Designing a three-helix minibinder against a spermidine N-acetyltransferase

The site on this target poses a mixed chemical problem. Part of it is greasy: leucines, methionines and a phenylalanine that a binder should cover with nonpolar side chains. Around and between them sit acidic residues, a lysine and exposed backbone, all of which need polar or charged partners. A good binder has to place each kind of side chain against the matching patch, and a misplaced charge or a poorly sized side chain can be costly.

The target is spermidine N(1)-acetyltransferase from Bacillota, an enzyme that transfers an acetyl group to the polyamine spermidine. The sequence used here may be one domain of it.

Target sequence: MRIEDAIIDLGDHQLLLRNAGEEDAEMLLECLKTTCGETRFLVKEPEEIDLTLDDERKFIHNQNESKQNIMLLGFVDGEYVGNCSLMGMEQGRYHHRASLGIALYQKYTGRGIGKAMIGKLIEIAKEHQFEQIELEVVADNQRAIALYKKMGFEIFGTFPNNMKYKDGTYADAYWMMKRL

The binder is a 67-residue minibinder with three helices.

Starting binder sequence: MSPEQMERLLFAFVRAYGFRIGWILYEKLREGEESPAKVKAFLRAIRRSMERAGRRFPPEAEEVLRS

Predicted starting complex, target first:
């Protein structure tokens, strides 16, 4: 899905939300190598899964042409701060459902950017006649959970031991949903 | 796999790994779907990578490996 560029006033700064273009593919691939809220999953083994610049370009094209998916890139003062997404399902039994994702650089958290992204995605979901929005969040992310609750999301399930930290301890994830 | 099973797998990857990574991994899997052996080999590679990273492997993907 494509939208007109959106400028959201956050008081002391402005958030630009726009679709990705082909020119953004290199930057997005580089973001997989950082902890910007997108965890690097690729391991250097003989059977290694290689994510390429061509993969990123195909992804961008497919989301821009999609009838049920959207990804928006966020910029503050010309700097990329993260992305947000809404994914629908094509199957008729699931067509009413959308999945929400946000990937935001840690240094840009706590500035109202996440709230603005969620607000824009809720608006888009209503315009496309989705009936509910769903997400998964790590249970120890209390700030994100509090924000989702404030925006009308409720916990409906727990995924036990969703993550295992380097020290060998585990964290659950919550499944949350908002009815529109 | 049925279209419904494929879409459930997409949703599981996106939920577990985020939209970009989950969608790209799913799309690479779908490109090999004509070869069940290649699909399973790719899923096992994902599982090893996620275990090493301390991330879960979706039950929907485990179901494919067992089939």
């Amino acid at each position: 899905m494509r939208i007109e560029d959106a400028i959201i006033d956050l008081g002391d700064h402005q958030l630009l939300l726009r679709n990705a273009g082909e020119e953004d593919a290199e930057m997005l691939l580089e973001c997989l190598k950082t902890t910007c809220g997108e965890t690097r999953f690729l391991v250097k083994e003989p059977e290694e899964i290689d994510l390429t610049l061509d993969d990123e370009r195909k992804f961008i094209h497919n989301q821009n042409e999609s009838k049920q998916n959207i990804m928006l890139l966020g910029f503050v003062d010309g700097e990329y701060v993260g992305n947000c997404s809404l994914m629908g399902m094509e199957q008729g039994r699931y067509h009413h459902r959308a999945s929400l994702g946000i990937a935001l650089y840690q240094k840009y958290t706590g500035r109202g950017i996440g709230k603005a992204m969620i607000g824009k995605l809720i608006e888009i979901a209503k315009e496309h006649q989705f009936e509910q929005i769903e997400l998964e969040v790590v249970a120890d992310n209390q700030r994100a959970i509090a924000l989702y609750k404030k925006m009308g999301f409720e916990i409906f399930g727990t995924f036990p031991n969703n993550m295992k930290y380097k020290d060998g301890t585990y964290a659950d994830a919550y499944w949350m949903m908002k009815r529109l | 796999m049925s279209p419904e099973q494929m879409e459930r797998l997409l949703f599981a990857f996106v939920r577990a790994y985020g939209f970009r990574i989950g969608w790209i991994l799913y799309e690479k899997l779908r490109e090999g779907e004509e070869s069940p052996a290649k699909v399973k080999a790719f899923l096992r590679a994902i599982r090893r990578s996620m275990e090493r990273a301390g991330r879960r492997f979706p039950p929907e993907a485990e179901e494919v490996l067992r089939s």

Every structure and every binding outcome below comes from computation; nothing here has been measured at the bench.

In the starting model, helix 2 of the binder does much of the work. Its F19, R20, W23 and I24 all pack on the target's F59, while K28 pairs with the target's D55. Helix 1 reaches the target's M87 through L10, F11 and V14, and its E7 bonds to the backbone at the target's E90 and Q91. Helix 3 rests F42 and I46 on the target's I49. Each candidate below changes one residue of the incumbent, meaning the best design so far.

1. The first candidate carries I46K, on helix 3. Against the incumbent, it is predicted to bind far weaker. The binder's I46 packs on the target's I49, a nonpolar pairing. The model cannot place K46 with any confidence, so no replacement contact can be claimed. A likely reason is that a charged side chain is a poor substitute for a greasy one beside an isoleucine. The incumbent remains the starting design.

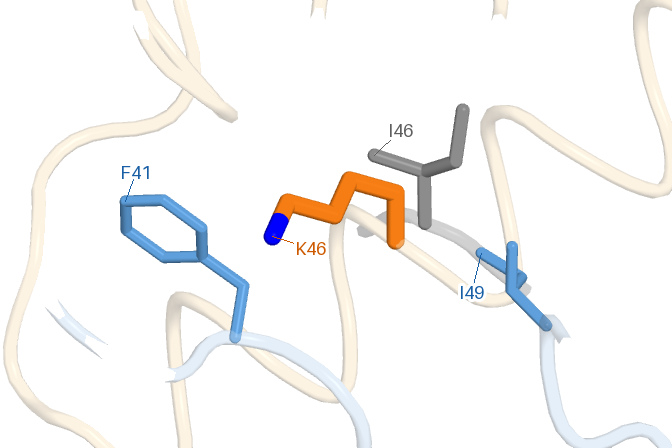
I46K, with the old side chain in gray, the new one in orange and the target's F41 and I49 in blue. In every panel, a dashed line is a polar contact in that particular model; some don't hold up in repeat predictions, and the text doesn't count them.

2. The next mutation is R20K, on helix 2. Its predicted effect on binding is unfavorable. The binder's R20 bonds to the backbone of the target's L28, packs on L28, L32, F59 and M71, and forms a salt bridge with E56. K20 keeps the salt bridge and the F59 contact but loses the rest, and the neighboring F19 lets go of M71. Both side chains are positive, so charge alone probably isn't enough here; arginine's larger polar group seems to matter. The incumbent stays.

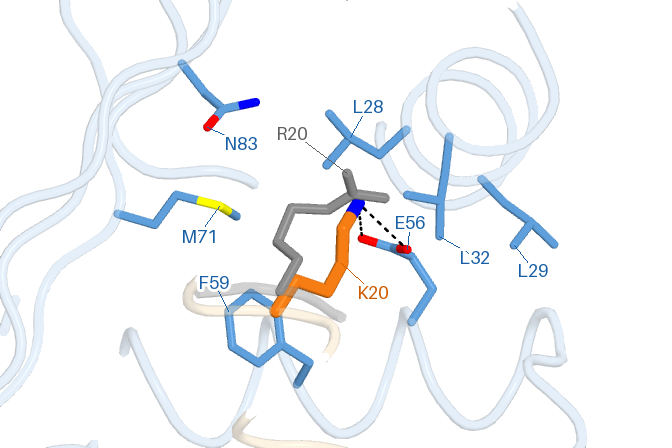
R20K beside the target's L28, L29, L32, E56, F59, M71 and N83.

3. R48H changes helix 3. Computed binding by this variant trails that of the incumbent. Neither R48 nor H48 holds a steady contact with the target, so the explanation isn't at the mutated position. The one listed change is remote: the binder's E4, on helix 1, loses its salt bridge with the target's R93. Why a helix 3 mutation should do that is not evident from the contacts. The mutation is not carried forward.

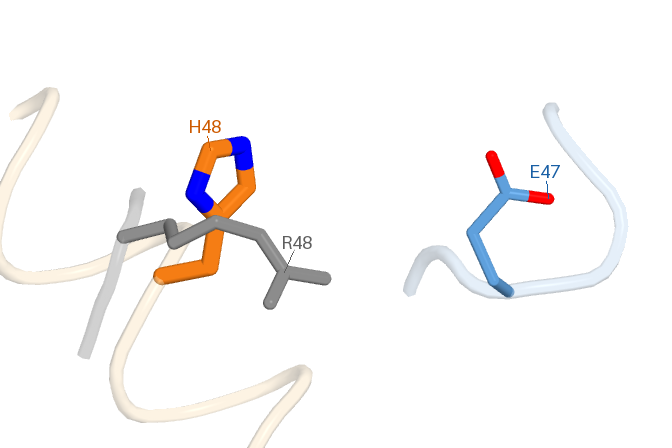
R48H, with the target's E47 drawn.

4. F42E, also on helix 3, is modelled next, and the predicted verdict is detrimental. The binder's F42 packs on the target's I49; E42 has no steady contact. Nearby, L25 also loses I49, and K28 loses its bond to the backbone of the target's D50. The plain inference is that a negative charge cannot replace an aromatic ring against isoleucine, and the surrounding contacts loosen with it. The incumbent is unchanged.

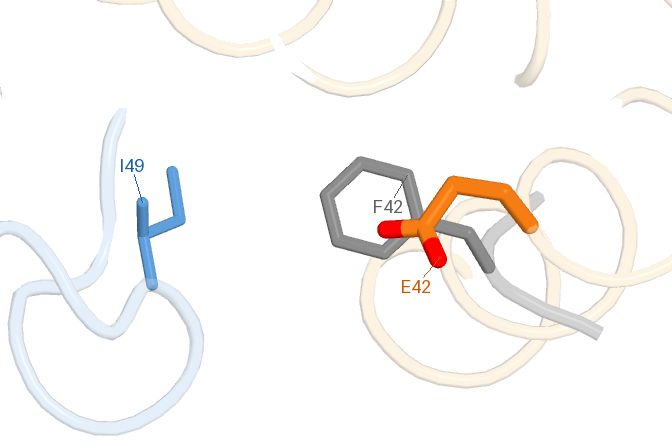
F42E beside the target's I49.

5. W23Q replaces a large aromatic residue on helix 2 with a smaller polar one. The predicted interaction with the target is essentially unaffected. W23 packs on the target's F59 and N62. Q23 keeps F59, adds M87 and bonds to Q63, while F19 shifts, giving up F59 and Q63 for contacts around S99 to G101. The new hydrogen bond may offset the lost aromatic surface. With no gain to justify a change, W23 stays in the incumbent.

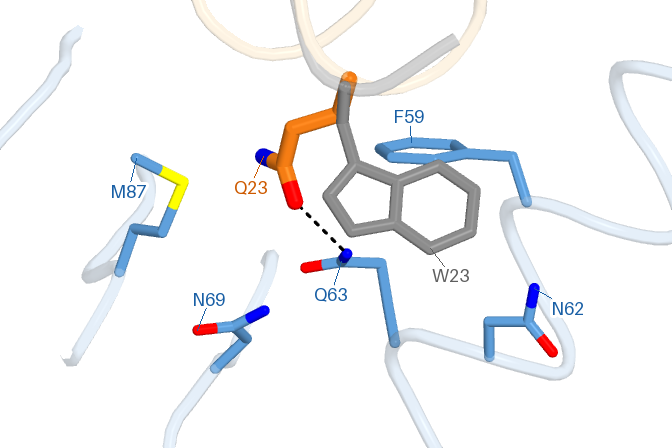
W23Q among the target's F59, N62, Q63, N69 and M87.

6. E27L puts a nonpolar side chain on helix 2 in place of an acidic one. This variant is predicted to bind tighter than the incumbent. E27 makes no steady contact, whereas L27 packs on the target's F59 and N62. There are costs elsewhere, including E4's salt bridge with R93, but the sum is favorable. Leucine probably gains by covering the greasy face of F59, which glutamate leaves unused. E27L is carried forward, and the incumbent now has L27.

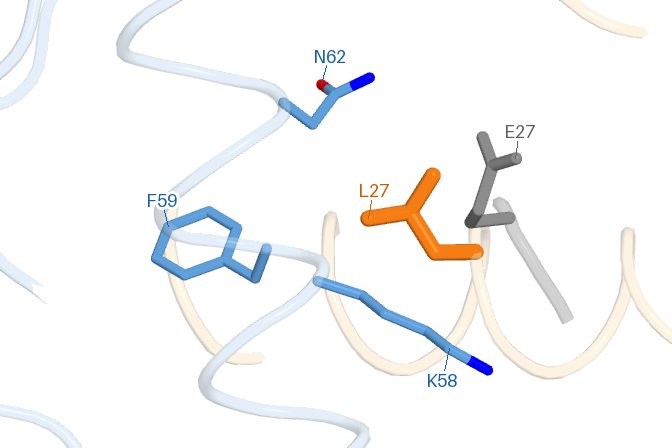
E27L near the target's K58, F59 and N62.

7. K28W, one position along helix 2, has a strongly unfavorable predicted effect. In the incumbent, K28 forms a salt bridge with the target's D55, bonds to the backbone of D50 and packs on L51. W28 gives up all of these and packs on L42 instead, and the adjacent L27 loses F59. Tryptophan brings plenty of surface but no positive charge, which is likely what this acidic spot needs. K28 is retained.

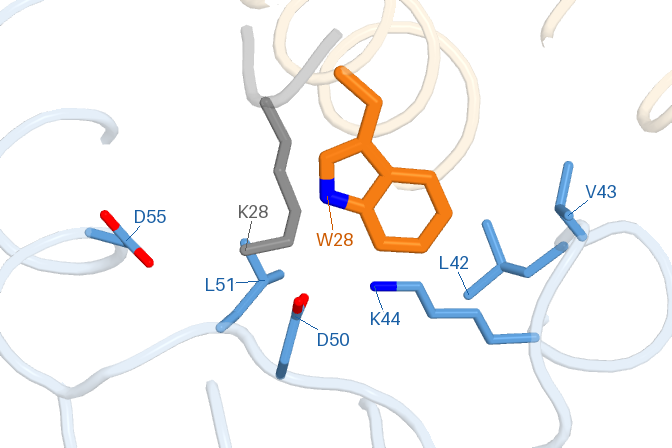
K28W among the target's L42, V43, K44, D50, L51 and D55.

8. I21Y enlarges a helix 2 side chain. Predicted binding by this variant surpasses that of the incumbent. I21 packs on the target's L32, T39 and L42; Y21 keeps L32 and reaches V43, E45 and L51. R20 also regains packing on M71. Tyrosine's larger, partly polar ring plausibly suits a surface that mixes greasy and polar residues. I21Y is carried forward, so the incumbent now combines L27 and Y21.

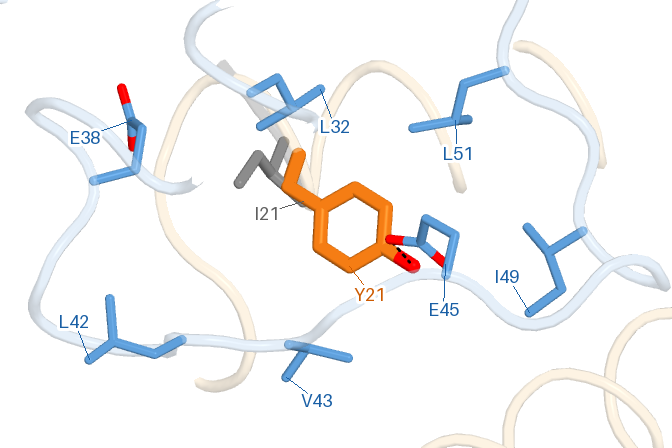
I21Y with the target's L32, E38, L42, V43, E45, I49 and L51.

9. V14M, on helix 1, lengthens a nonpolar side chain, and the model's verdict is heavily detrimental. Both V14 and M14 pack on the target's M87, so the direct contact survives in kind. What disappears is W23's packing on that same methionine. The longer side chain may crowd its neighbor, though the contacts do not account for so large a predicted loss. V14 stays.

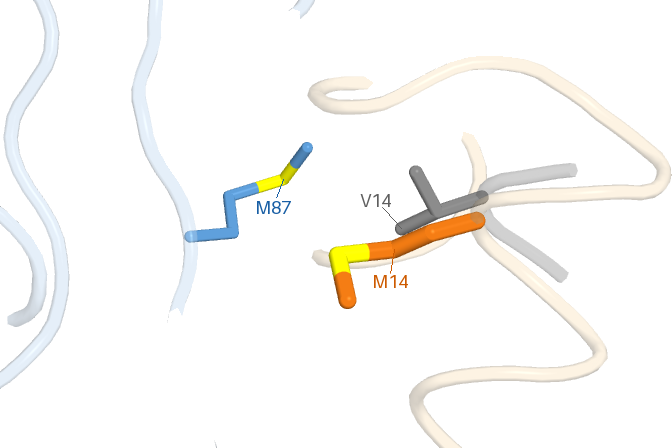
V14M against the target's M87.

10. I24Y places an aromatic residue on helix 2. Its predicted interaction with the target suffers. I24 packs on the target's D55 and F59; Y24 turns to I49 and L51, and the whole pose shifts. R20 loses its bond to the backbone of L28 and its packing on L28 and M71. The added size probably doesn't fit where isoleucine sits, even though tyrosine is accepted at position 21. The incumbent keeps I24.

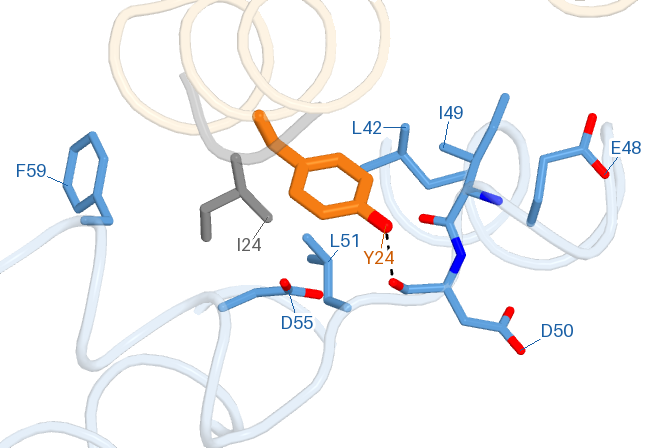
I24Y beside the target's L42, E48, I49, D50, L51, D55 and F59.

11. G32K changes the last part of helix 2. Set against the incumbent, the variant is predicted to bind tighter. Neither G32 nor K32 has a steady contact with the target. Elsewhere, K28 adds packing on the target's I49, F42 adds E48, and S49 gains a hydrogen bond to E45, while I46 loses I49 and R52 loses its salt bridge with E48. How the mutation brings this about is unclear. G32K is carried forward, joining L27 and Y21.

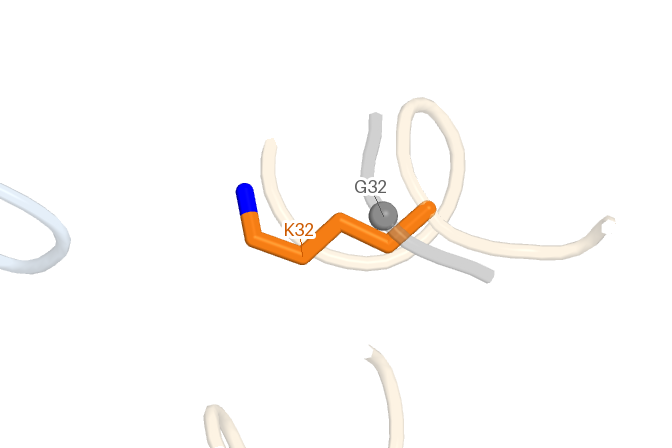
G32K, where no target residue lies close enough to be drawn.

12. L27N returns to a position already changed and makes it polar. The predicted effect is strongly unfavorable. L27 packs on the target's F59 and N62; N27 loses both and only grazes K58. Asparagine is smaller and polar, so it probably cannot cover F59 as leucine does. This agrees with the earlier gain when glutamate gave way to leucine. L27 stays in the incumbent.

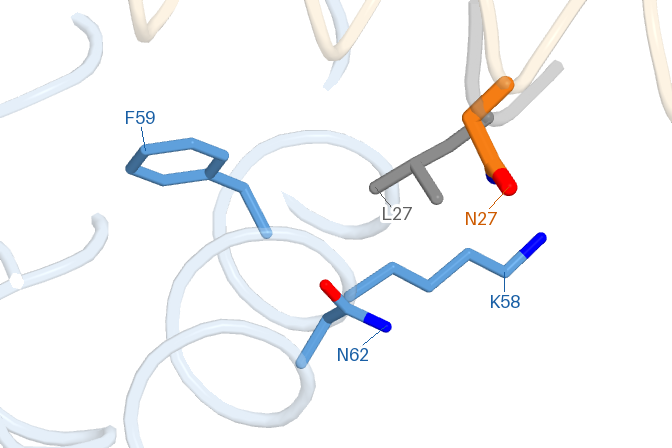
L27N near the target's K58, F59 and N62.

13. P3Y, near the start of helix 1, adds a large aromatic ring. Its computed binding trails the incumbent's. P3 packs on the target's Q91, whereas Y3 has only a faint touch there. E7 also loses its hydrogen bond to the backbone of Q91 and its packing on that residue. The extra bulk may disturb this edge of the interface. P3 is kept.

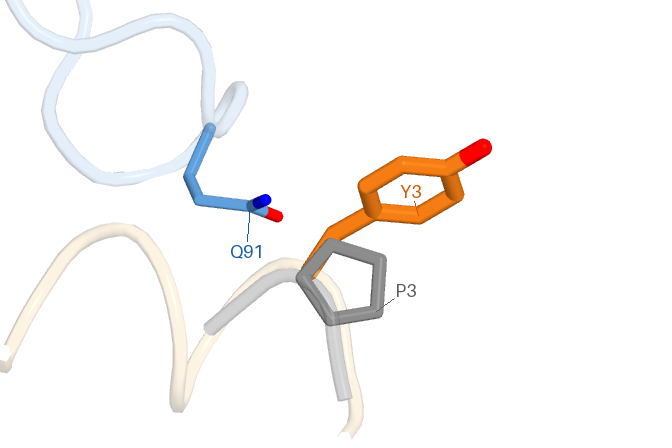
P3Y beside the target's Q91.

14. L27F tests an aromatic side chain at position 27, and the modelled result is clearly detrimental, by a large margin. F27 packs on the same target residues as L27, F59 and N62, yet the design fares much worse. S49 loses its bond to E45, which seems too small a change to explain everything. The bulkier ring may simply fit less well, but the contacts cannot confirm it. Leucine remains.

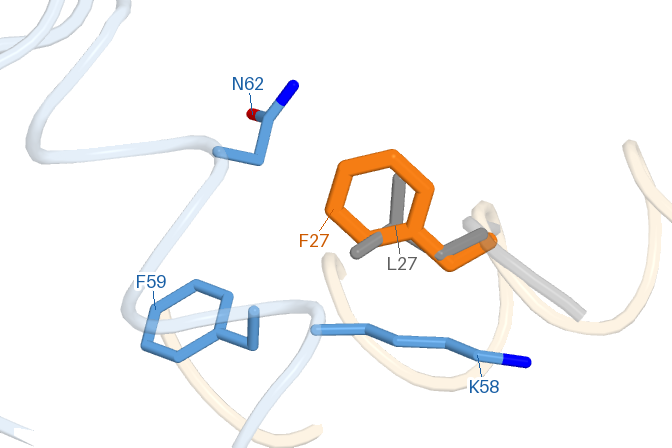
L27F near the target's K58, F59 and N62.

15. E7K reverses a charge on helix 1. The predicted interaction suffers badly. E7 sits near the target's E90, a like-charge pairing that might look ripe for repair. But E7 also bonds to the backbone of E90 and Q91 and packs on M89 and Q91, and K7 keeps only slight touches on E90 and Q91. Losing those hydrogen bonds probably outweighs any relief of repulsion. E7 stays.

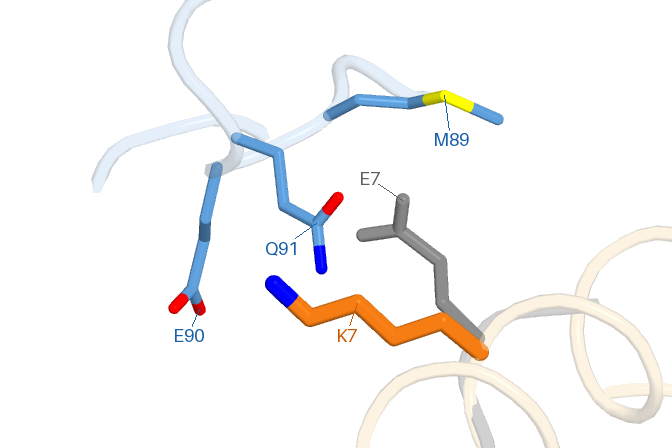
E7K with the target's M89, E90 and Q91.

16. S49F, on helix 3, swaps a small polar residue for a large aromatic one. Against the incumbent, predicted binding is about the same. S49 has a hydrogen bond to the target's E45; F49 loses it but packs on F41, V43, E45, P46 and I49. The new nonpolar contact may roughly balance the lost polar one, a reminder that more contacts need not mean a better design. The incumbent keeps S49.

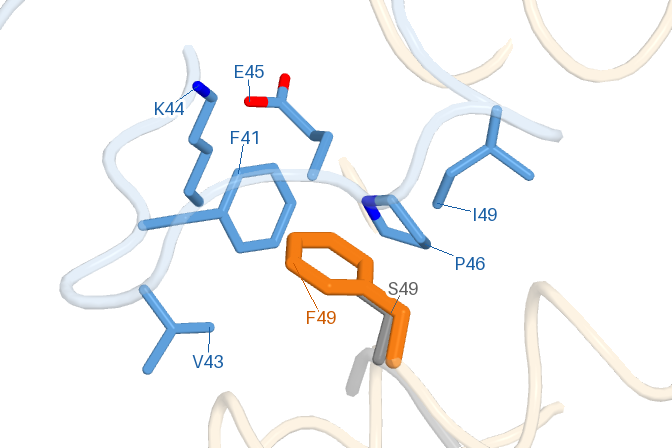
S49F among the target's F41, V43, K44, E45, P46 and I49.

17. K28L tries a nonpolar side chain without tryptophan's bulk. Its predicted effect is again strongly unfavorable. K28 packs on the target's I49 and D55 and forms a salt bridge with D55; L28 merely brushes L51 and D55. Since a large and a medium nonpolar residue both fail in the model, the missing positive charge is the likeliest common cause. K28 is retained.

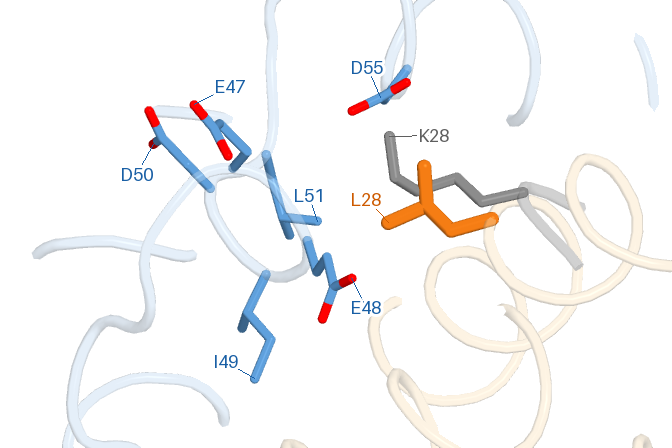
K28L among the target's E47, E48, I49, D50, L51 and D55.

The overall best is therefore the design carrying E27L, I21Y and G32K, which is predicted to bind far better than the starting one.

Final binder sequence: MSPEQMERLLFAFVRAYGFRYGWILYLKLREKEESPAKVKAFLRAIRRSMERAGRRFPPEAEEVLRS

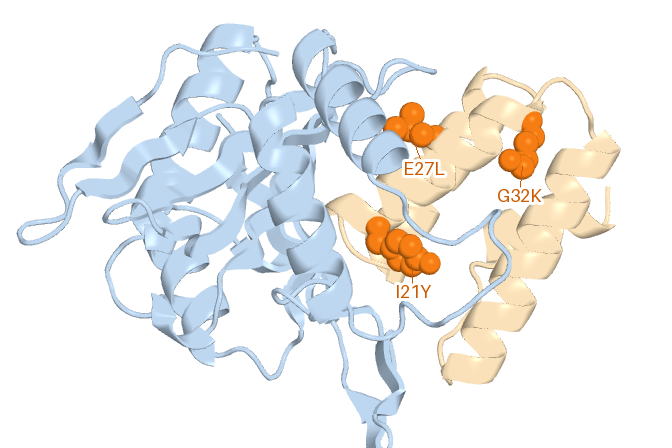
The whole final complex, with the target in pale blue, the binder in pale orange and the side chains that differ from the start as orange spheres.

What this target wants, as far as the predictions go, is a helix 2 that alternates greasy and charged side chains. Position 27 favors leucine over the target's F59 and N62; glutamate, asparagine and phenylalanine all rank lower. Position 28 favors lysine facing D55, and neither tryptophan nor leucine makes up for the lost charge. Position 20 favors arginine, which pairs with E56 while also bonding to the backbone at L28. Position 21 prefers tyrosine to isoleucine, but position 24 prefers isoleucine to tyrosine, so aromatic bulk has to be placed with care.

On helix 1, the predictions favor glutamate at position 7, where it holds the backbone at E90 and Q91, and valine rather than methionine at position 14 against M87. On helix 3, nonpolar residues at 42 and 46 are favored near I49, though both were tested only in the starting design.

Positions 23 and 49 look more forgiving, since one polar and one aromatic swap there change little. The benefit of lysine at 32 and the cost of histidine at 48 remain unexplained by contacts. Above all, the predictions advise against putting charge on the greasy patches, removing the lysine that faces D55, or judging a mutation by its contact list alone.